User: The target is a gene transfer agent family protein from Asticcacaulis: MTIKARGGDFVTIDGGKHAVLLTLRGLAAVEDESGFNGVDEIAVAVLNAHVKTFNRLLVECLVDGGLEREAATVLNVSSAEFQAAFQVVKTLVMQLFPKKAGAGGGEKVRKTPGATSGPTG

The starting nanobody is: QVQLVESGGGLVQSGDSLRLSCTASGRTLKFYEVGWYRQAPGKRRELVADINVAGEIDYADSVKGRFTISRDNTKDTVYLQMNSLKPEDTAVYYCNADRQWSGLNYWGKGTQVTVSS

In silico complex, binder last:
């Protein structure tokens, strides 16, 4: 399976093209290193351009994309490369929150992992 | 636990505007996907507008161009600006907050919107 078929992408760092893949392993590693409580908090931090959290997640995504961990931790995203790398990582994070299929018409069922309090109307 | 309170409903005439508010107490809404739903008498509850954690917005086709959802995380409030209201917009409007990766989902009690001809 290609990186793209697995929901991954590529980033350019120091002119080199690197595969990135967002996984539950990588998210858990970021959770362990921070004070974040769960995926939702990590995602919001990344989406708001919290640089420390972005860097931590990028390292994990590079490792899951196949880069050796020592190499991933010493790579340095230049300011010139940051916008493109950030957009790639942002897109990966956005896959964790799929849009509801078409708003409108009758009730639409969206798969969720947890219980709901449910509407009583 | 999150309690959601909708406000801003009322009786208006066709063509008027209303702004609904959904305010959370007890916990912040910034980690939640928030949606406005409506239910008219004799009809199923339907999604009207949704804003996810990433800030992506989705609207029902029937309200596109007339309604705008927005969020203010500093006030833990999500708004629905409803312009060019039509009699078919008459419904009880409900706020839903969903924190997908924690399995938490909450509904407000609803606010009535009535649009007369």
């Amino acid at each position: 399976m290609t990186i793209k078929a697995r929901g991954g992408d590529f980033v350019t760092i120091d002119g080199g093209k690197h595969a990135v893949l967002l996984t539950l392993r990588g998210l858990a590693a970021v959770e362990d290193e921070s004070g974040f409580n769960g995926v939702d908090e990590i995602a919001v931090a990344v989406l708001n351009a919290h640089v420390k959290t972005f860097n931590r997640l990028l390292v994990e995504c590079l490792v899951d994309g196949g880069l050796e961990r020592e190499a991933a931790t010493v790579l340095n995203v230049s300011s010139a490369e940051f916008q493109a790398a950030f957009q790639v990582v942002k897109t990966l994070v956005m896959q964790l929150f799929p849009k509801k299929a078409g708003a409108g018409g009758g009730e639409k069922v969206r798969k969720t992992p947890g219980a709901t309090s449910g509407p009583t109307g | 636990q999150v309690q959601l309170v909708e406000s801003g409903g009322g009786l208006v005439q066709s063509g008027d505007s209303l702004r609904l508010s959904c305010t959370a107490s007890g916990r912040t809404l910034k980690f939640y996907e928030v949606g406005w739903y409506r239910q008219a008498p004799g009809k199923r509850r339907e999604l009207v507008a949704d804003i996810n954690v990433a800030g992506e917005i989705d609207y029902a086709d029937s309200v596109k161009g007339r309604f705008t959802i927005s969020r203010d995380n500093t006030k833990d409030t999500v708004y629905l600006q409803m312009n060019s209201l039509k009699p078919e917009d008459t419904a009880v409007y409900y706020c839903n907050a969903d924190r997908q990766w924690s399995g938490l989902n909450y509904w407000g009690k609803g606010t009535q919107v009535t649009v007369s001809s």

Where do they meet?

Advisor: The target offers helical residues V39, D40, E41, V44, L47, M94 and L96, plus loops including N37 and a lysine-rich stretch from F97 to K111. Numbering is sequential along each chain, without an antibody scheme. All structures and binding effects here are computed predictions, not laboratory measurements.

User: What does E56W do in the binder's CDR2?

Advisor: E56 rests against target M94. With tryptophan, predicted affinity is about the same, so the starting design remains the baseline. The pose shifts, W56 meets target K99 and binder A54 takes over M94, but binder D50 loses its salt bridge to target K100. These changes may cancel.

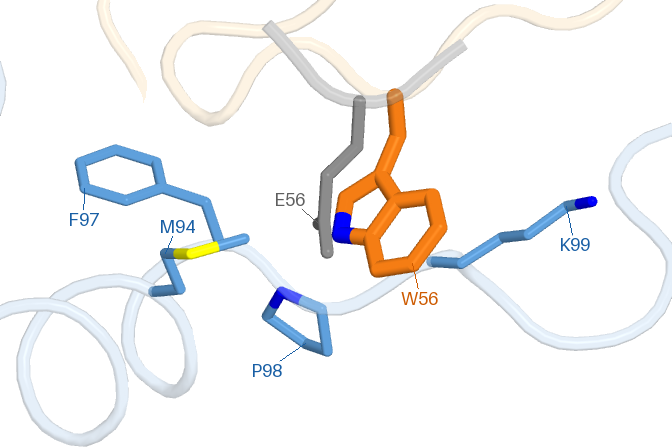
E56W near target M94, F97, P98 and K99, with the old side chain gray, the new one orange and target residues blue. Here and below, any dashes link polar atoms that lie close in one sampled model; only those that persist from model to model count as bonds in the text.

User: And L104W in CDR3?

Advisor: L104 has no lasting contact with the target. Computed binding holds level, and the baseline stays. W104 finds no steady partner either, which probably explains why.

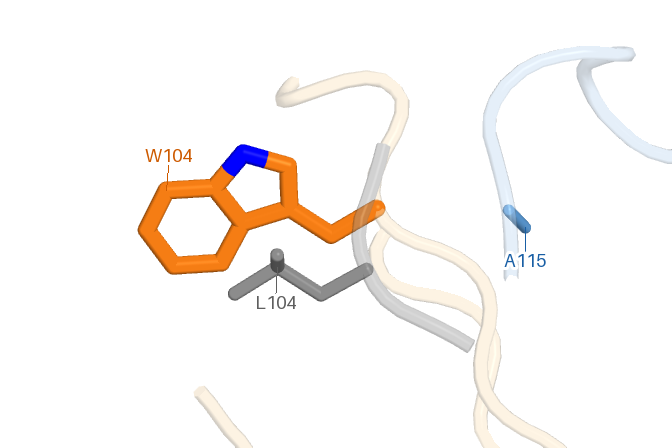
L104W with target A115.

User: What about F31Y/E56W?

Advisor: F31, in CDR1, lies against target D40, E41 and V44, while E56 touches M94. The pair is predicted to bind better and becomes the baseline. Y31 keeps those neighbors, and W56 spans target M94 and K99. Since E56W alone is neutral, F31Y seems to matter, by itself or in combination. Its hydroxyl may suit the acidic surroundings.

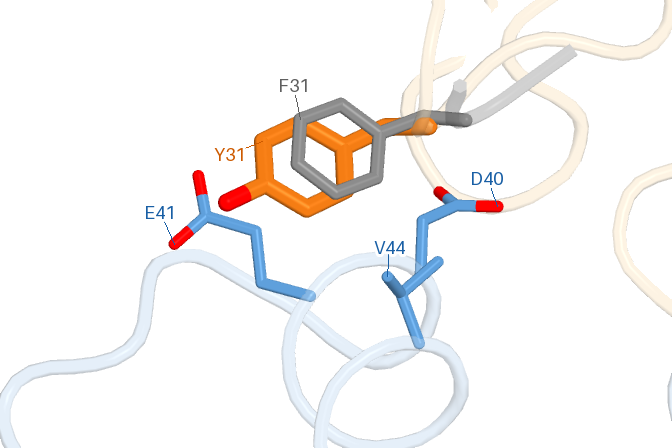
F31Y beside target D40, E41 and V44.

User: How does W101K fare in CDR3?

Advisor: W101 covers target V39, D40, L96 and F97, and hydrogen-bonds with D40 and the L96 backbone. Computed binding goes down sharply, so the tryptophan stays. Lysine keeps D40 contact and the L96 bond, but its slender, charged side chain apparently cannot cover the hydrophobic patch.

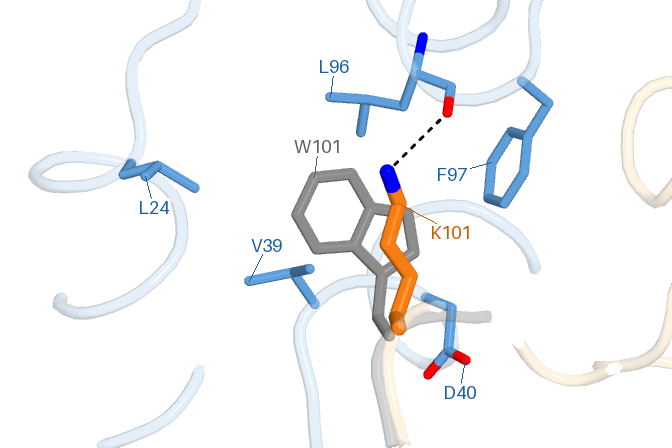
W101K among target V39, D40, L96 and F97.

User: What happens with N52F in CDR2?

Advisor: N52 hydrogen-bonds to the backbone of target F97. Predicted affinity decreases, and the substitution is dropped. In a shifted pose, F52 leans on F97, but its ring cannot supply that bond, a likely cost.

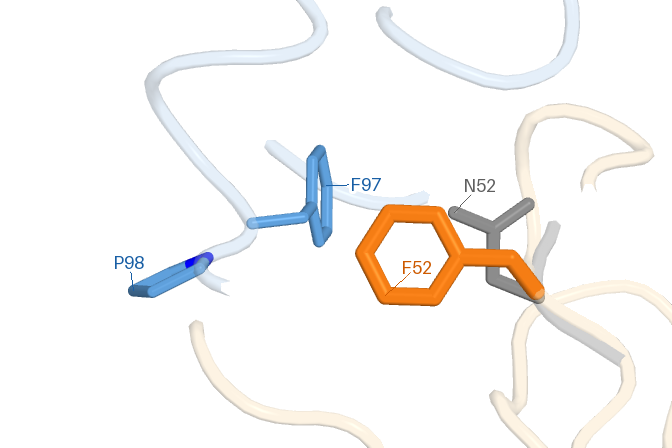
N52F near target F97 and P98, with the old binder overlaid on the new pose.

User: And W101L?

Advisor: This again replaces the ring covering target V39, D40, L96 and F97. The variant is predicted to bind far worse and is set aside. No reliable pose emerges, so its contacts are unknown, but hydrophobicity alone seems insufficient here.

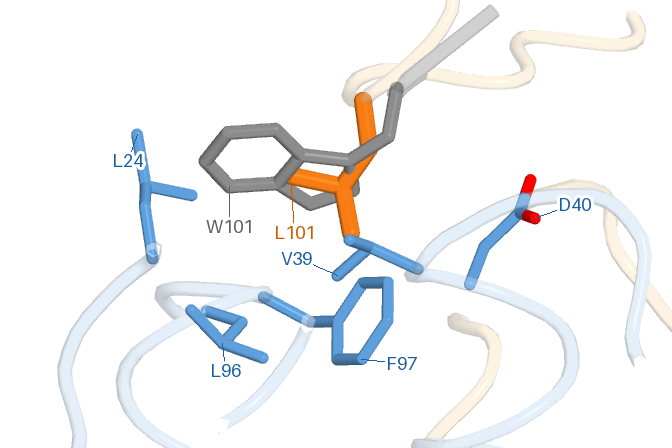
W101L with target V39, D40, L96 and F97.

User: What does D58Y do in CDR2?

Advisor: D58 only grazes target K100, A101 and A103. Computed binding goes up, and Y58 joins the baseline. Its ring settles against target K100, as does binder framework residue L47. The lysine's long hydrocarbon stem plausibly makes a good surface for an aromatic ring.

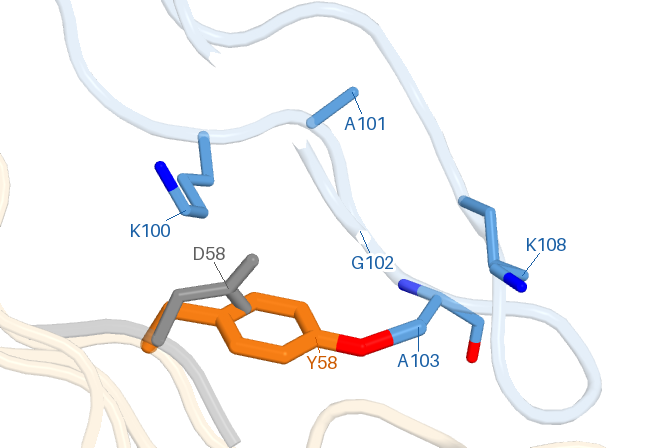
D58Y beside target K100, A101, G102 and A103.

User: How about N52I?

Advisor: In this baseline, N52 bonds to the backbone of target F97 and P98. With isoleucine, predicted affinity decreases steeply, so N52 stays. The nanobody adopts a different pose, with I52 against target M94, suggesting that the asparagine helps set its orientation.

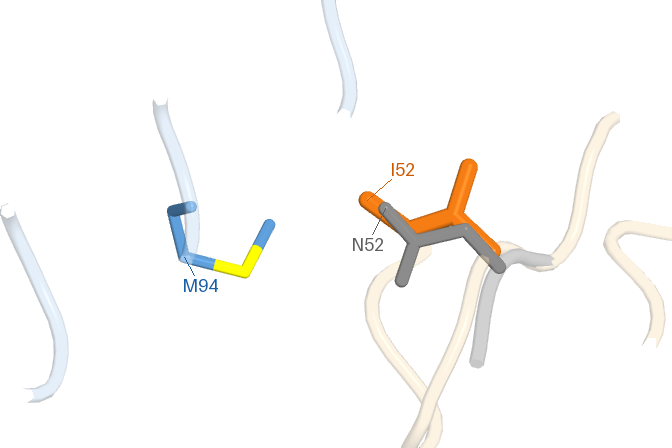
N52I near target M94, with the old binder overlaid on the new pose.

User: What comes of Y31N?

Advisor: Y31 lies across target D40, E41 and V44. Computed binding goes down a long way, and the baseline stands. The pose shifts and N31 merely brushes those residues, so polarity without a ring's breadth appears inadequate.

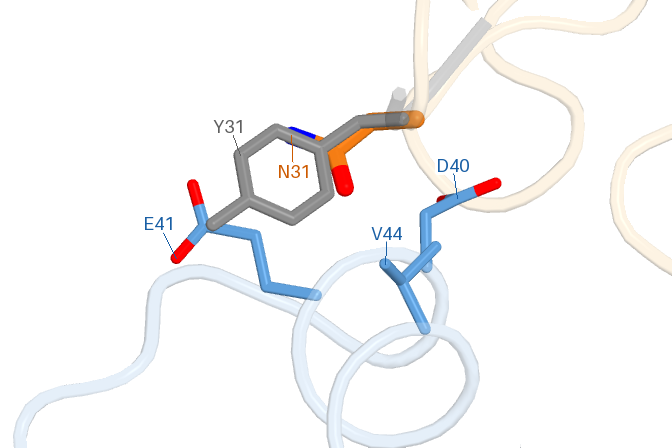
Y31N beside target D40, E41 and V44.

User: And A54G/W56E, both in CDR2?

Advisor: A54 touches target M94, and W56 touches M94 and K99. This version is predicted to bind worse and is discarded. As the pose shifts, G54 hardly reaches the target, E56 keeps only M94, and binder N52 loses its F97 bond. Reduced hydrophobic cover may be responsible, though the round cannot separate the substitutions.

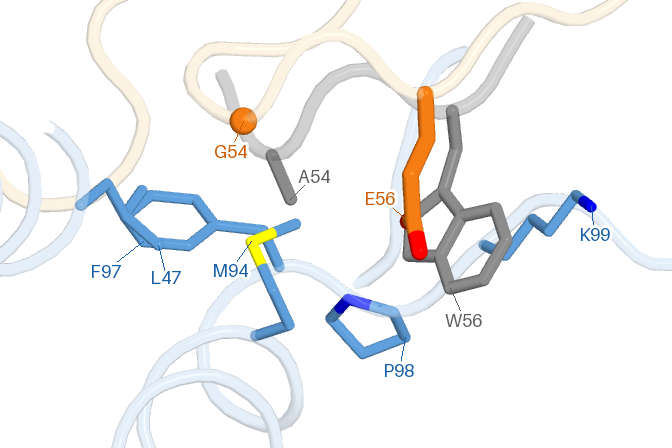
A54G/W56E near target L47, M94, F97 and K99.

User: What does Q100K do in CDR3?

Advisor: Q100 hydrogen-bonds to the backbone of target L96. Predicted affinity increases, making this the baseline. In a shifted pose, the binder's new K100 gives up that bond and lies along target L96 and F97. Its hydrocarbon stem may be what helps, since no salt bridge appears.

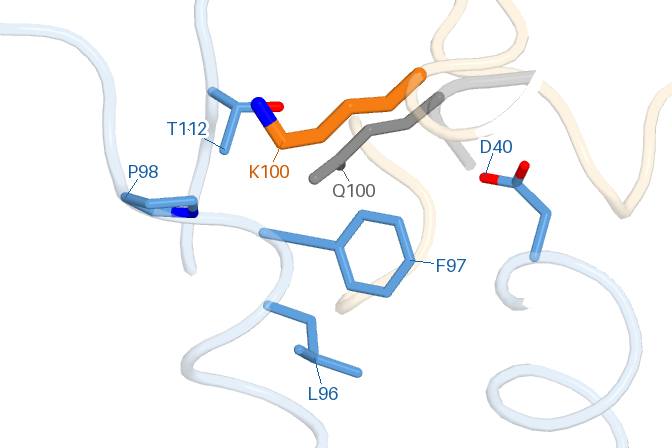
Q100K near target D40, L96, F97 and P98.

User: What about W56E/R99G?

Advisor: W56 now touches target M94, K99, V109 and R110. Binder R99, in CDR3, forms salt bridges with target D40 and E41 and bonds to the N37 backbone. Computed binding goes down heavily, and neither substitution is kept. The pose shifts, E56 retains only M94 and K99, and G99 scarcely meets D40. Losing the salt bridges probably hurts, but losing the tryptophan may too.

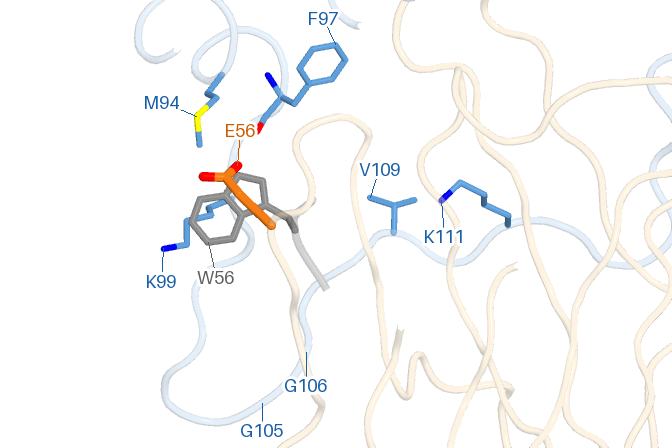
W56E with target M94, F97, K99 and V109.

User: How does S102R fare in CDR3?

Advisor: S102 makes only glancing contact with target D40. The variant is predicted to bind worse, so serine stays. R102 reaches target E41 and the N37 backbone, but the pose shifts and binder R99 loses its own N37 bond. The arginines may compete for the same site.

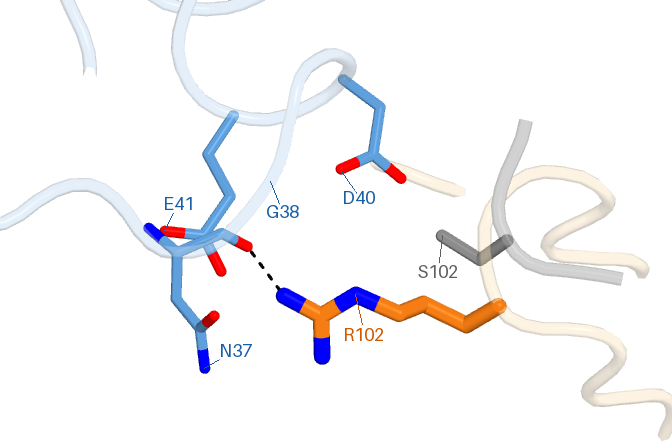
S102R near target N37, G38, D40 and E41.

User: And N52R?

Advisor: N52 holds the backbone of target F97. Predicted affinity decreases greatly, leaving the baseline in place. R52 bonds to the F97 and P98 backbone and touches target K99, yet the pose shifts, pulling binder A54 off M94 and Y58 off target K100. Hydrogen bonding alone seems insufficient, and asparagine's compact shape probably matters too.

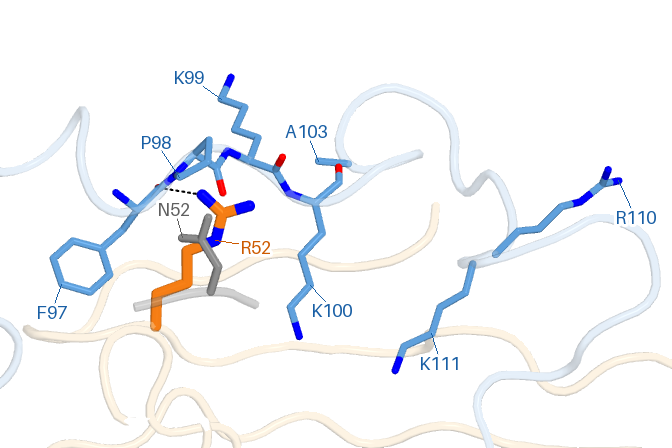
N52R with target F97, P98, K99 and K100.

User: What happens with A54F/N105D?

Advisor: A54 touches target M94, while N105, in CDR3, has no steady partner. Computed binding goes down, and the pair is dropped. F54 reaches target L47, V93, M94 and F97, and D105 stays free. However, the pose shifts, binder N52 loses its F97 bond, and the K100 residues of binder and target draw close. Crowding or repulsion could contribute, but neither substitution is isolated.

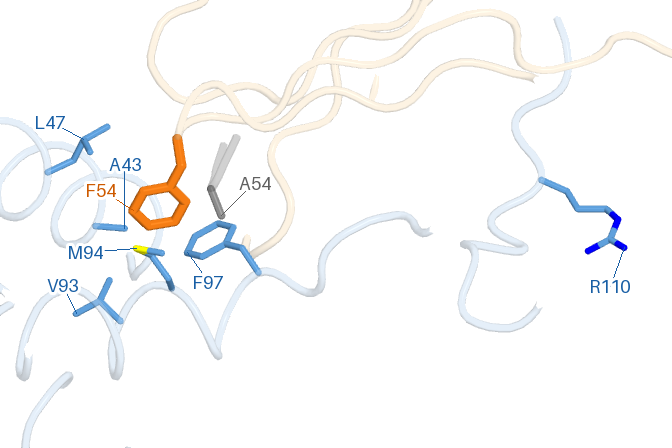
A54F among target L47, V93, M94 and F97.

User: What about W101Y?

Advisor: W101 still covers target V39, D40, L96 and F97. Predicted affinity is essentially unchanged, and the baseline keeps tryptophan. Despite a shifted pose, Y101 preserves the same contacts and hydrogen bonds, suggesting that a broad aromatic ring is what counts.

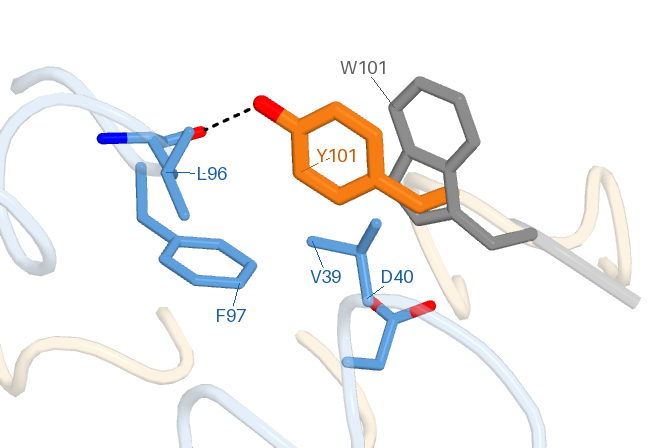
Y101, from W101Y, with target V39, D40, L96 and F97.

User: And S102Y?

Advisor: S102 just skims target D40. With tyrosine, the nanobody is predicted to bind much worse, so the baseline holds. Y102 meets D40 and the target N37 backbone, but in the shifted pose binder R99 loses N37 and W101 loses D40. As with arginine, bulk here seems to displace useful neighbors.

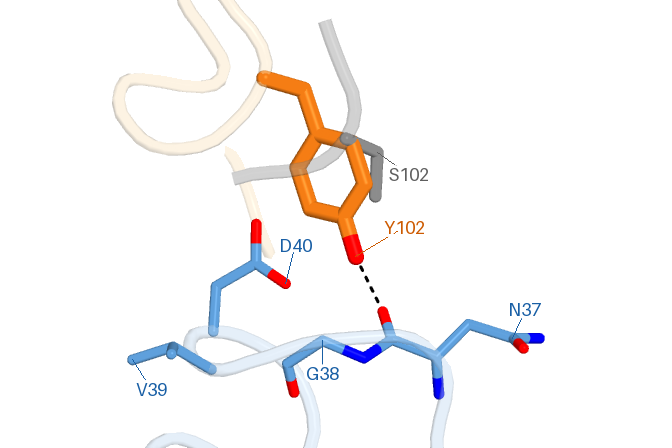
S102Y near target N37, G38, V39 and D40.

User: Which design is best overall?

Advisor: F31Y/E56W/D58Y/Q100K has a confidently modelled interface and is predicted to bind far better than the start. Its sequence is: QVQLVESGGGLVQSGDSLRLSCTASGRTLKYYEVGWYRQAPGKRRELVADINVAGWIYYADSVKGRFTISRDNTKDTVYLQMNSLKPEDTAVYYCNADRKWSGLNYWGKGTQVTVSS

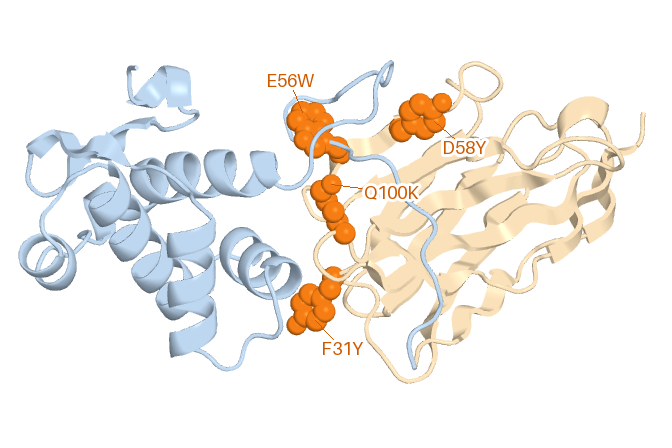
The final complex, with the target pale blue, the binder pale orange and side chains that differ from the start as orange spheres.

User: What does this target want from a binder?

Advisor: The predictions favor aromatic cover: tryptophan or tyrosine at binder position 101 over target V39, L96 and F97, tyrosine at 31 beside D40, E41 and V44, and tyrosine at 58 against target K100. They also favor lysine at binder position 100, along L96 and F97, and a compact asparagine at 52 for the F97 backbone. Binder R99 complements the acidic D40 and E41, while A54 and W56 cover M94, though their individual contributions are less certain.

The predictions argue against losing the rings at 31 or 101, putting hydrophobic or long side chains at 52, and adding bulk at 102. New contacts tend to disappoint when they dislodge existing ones.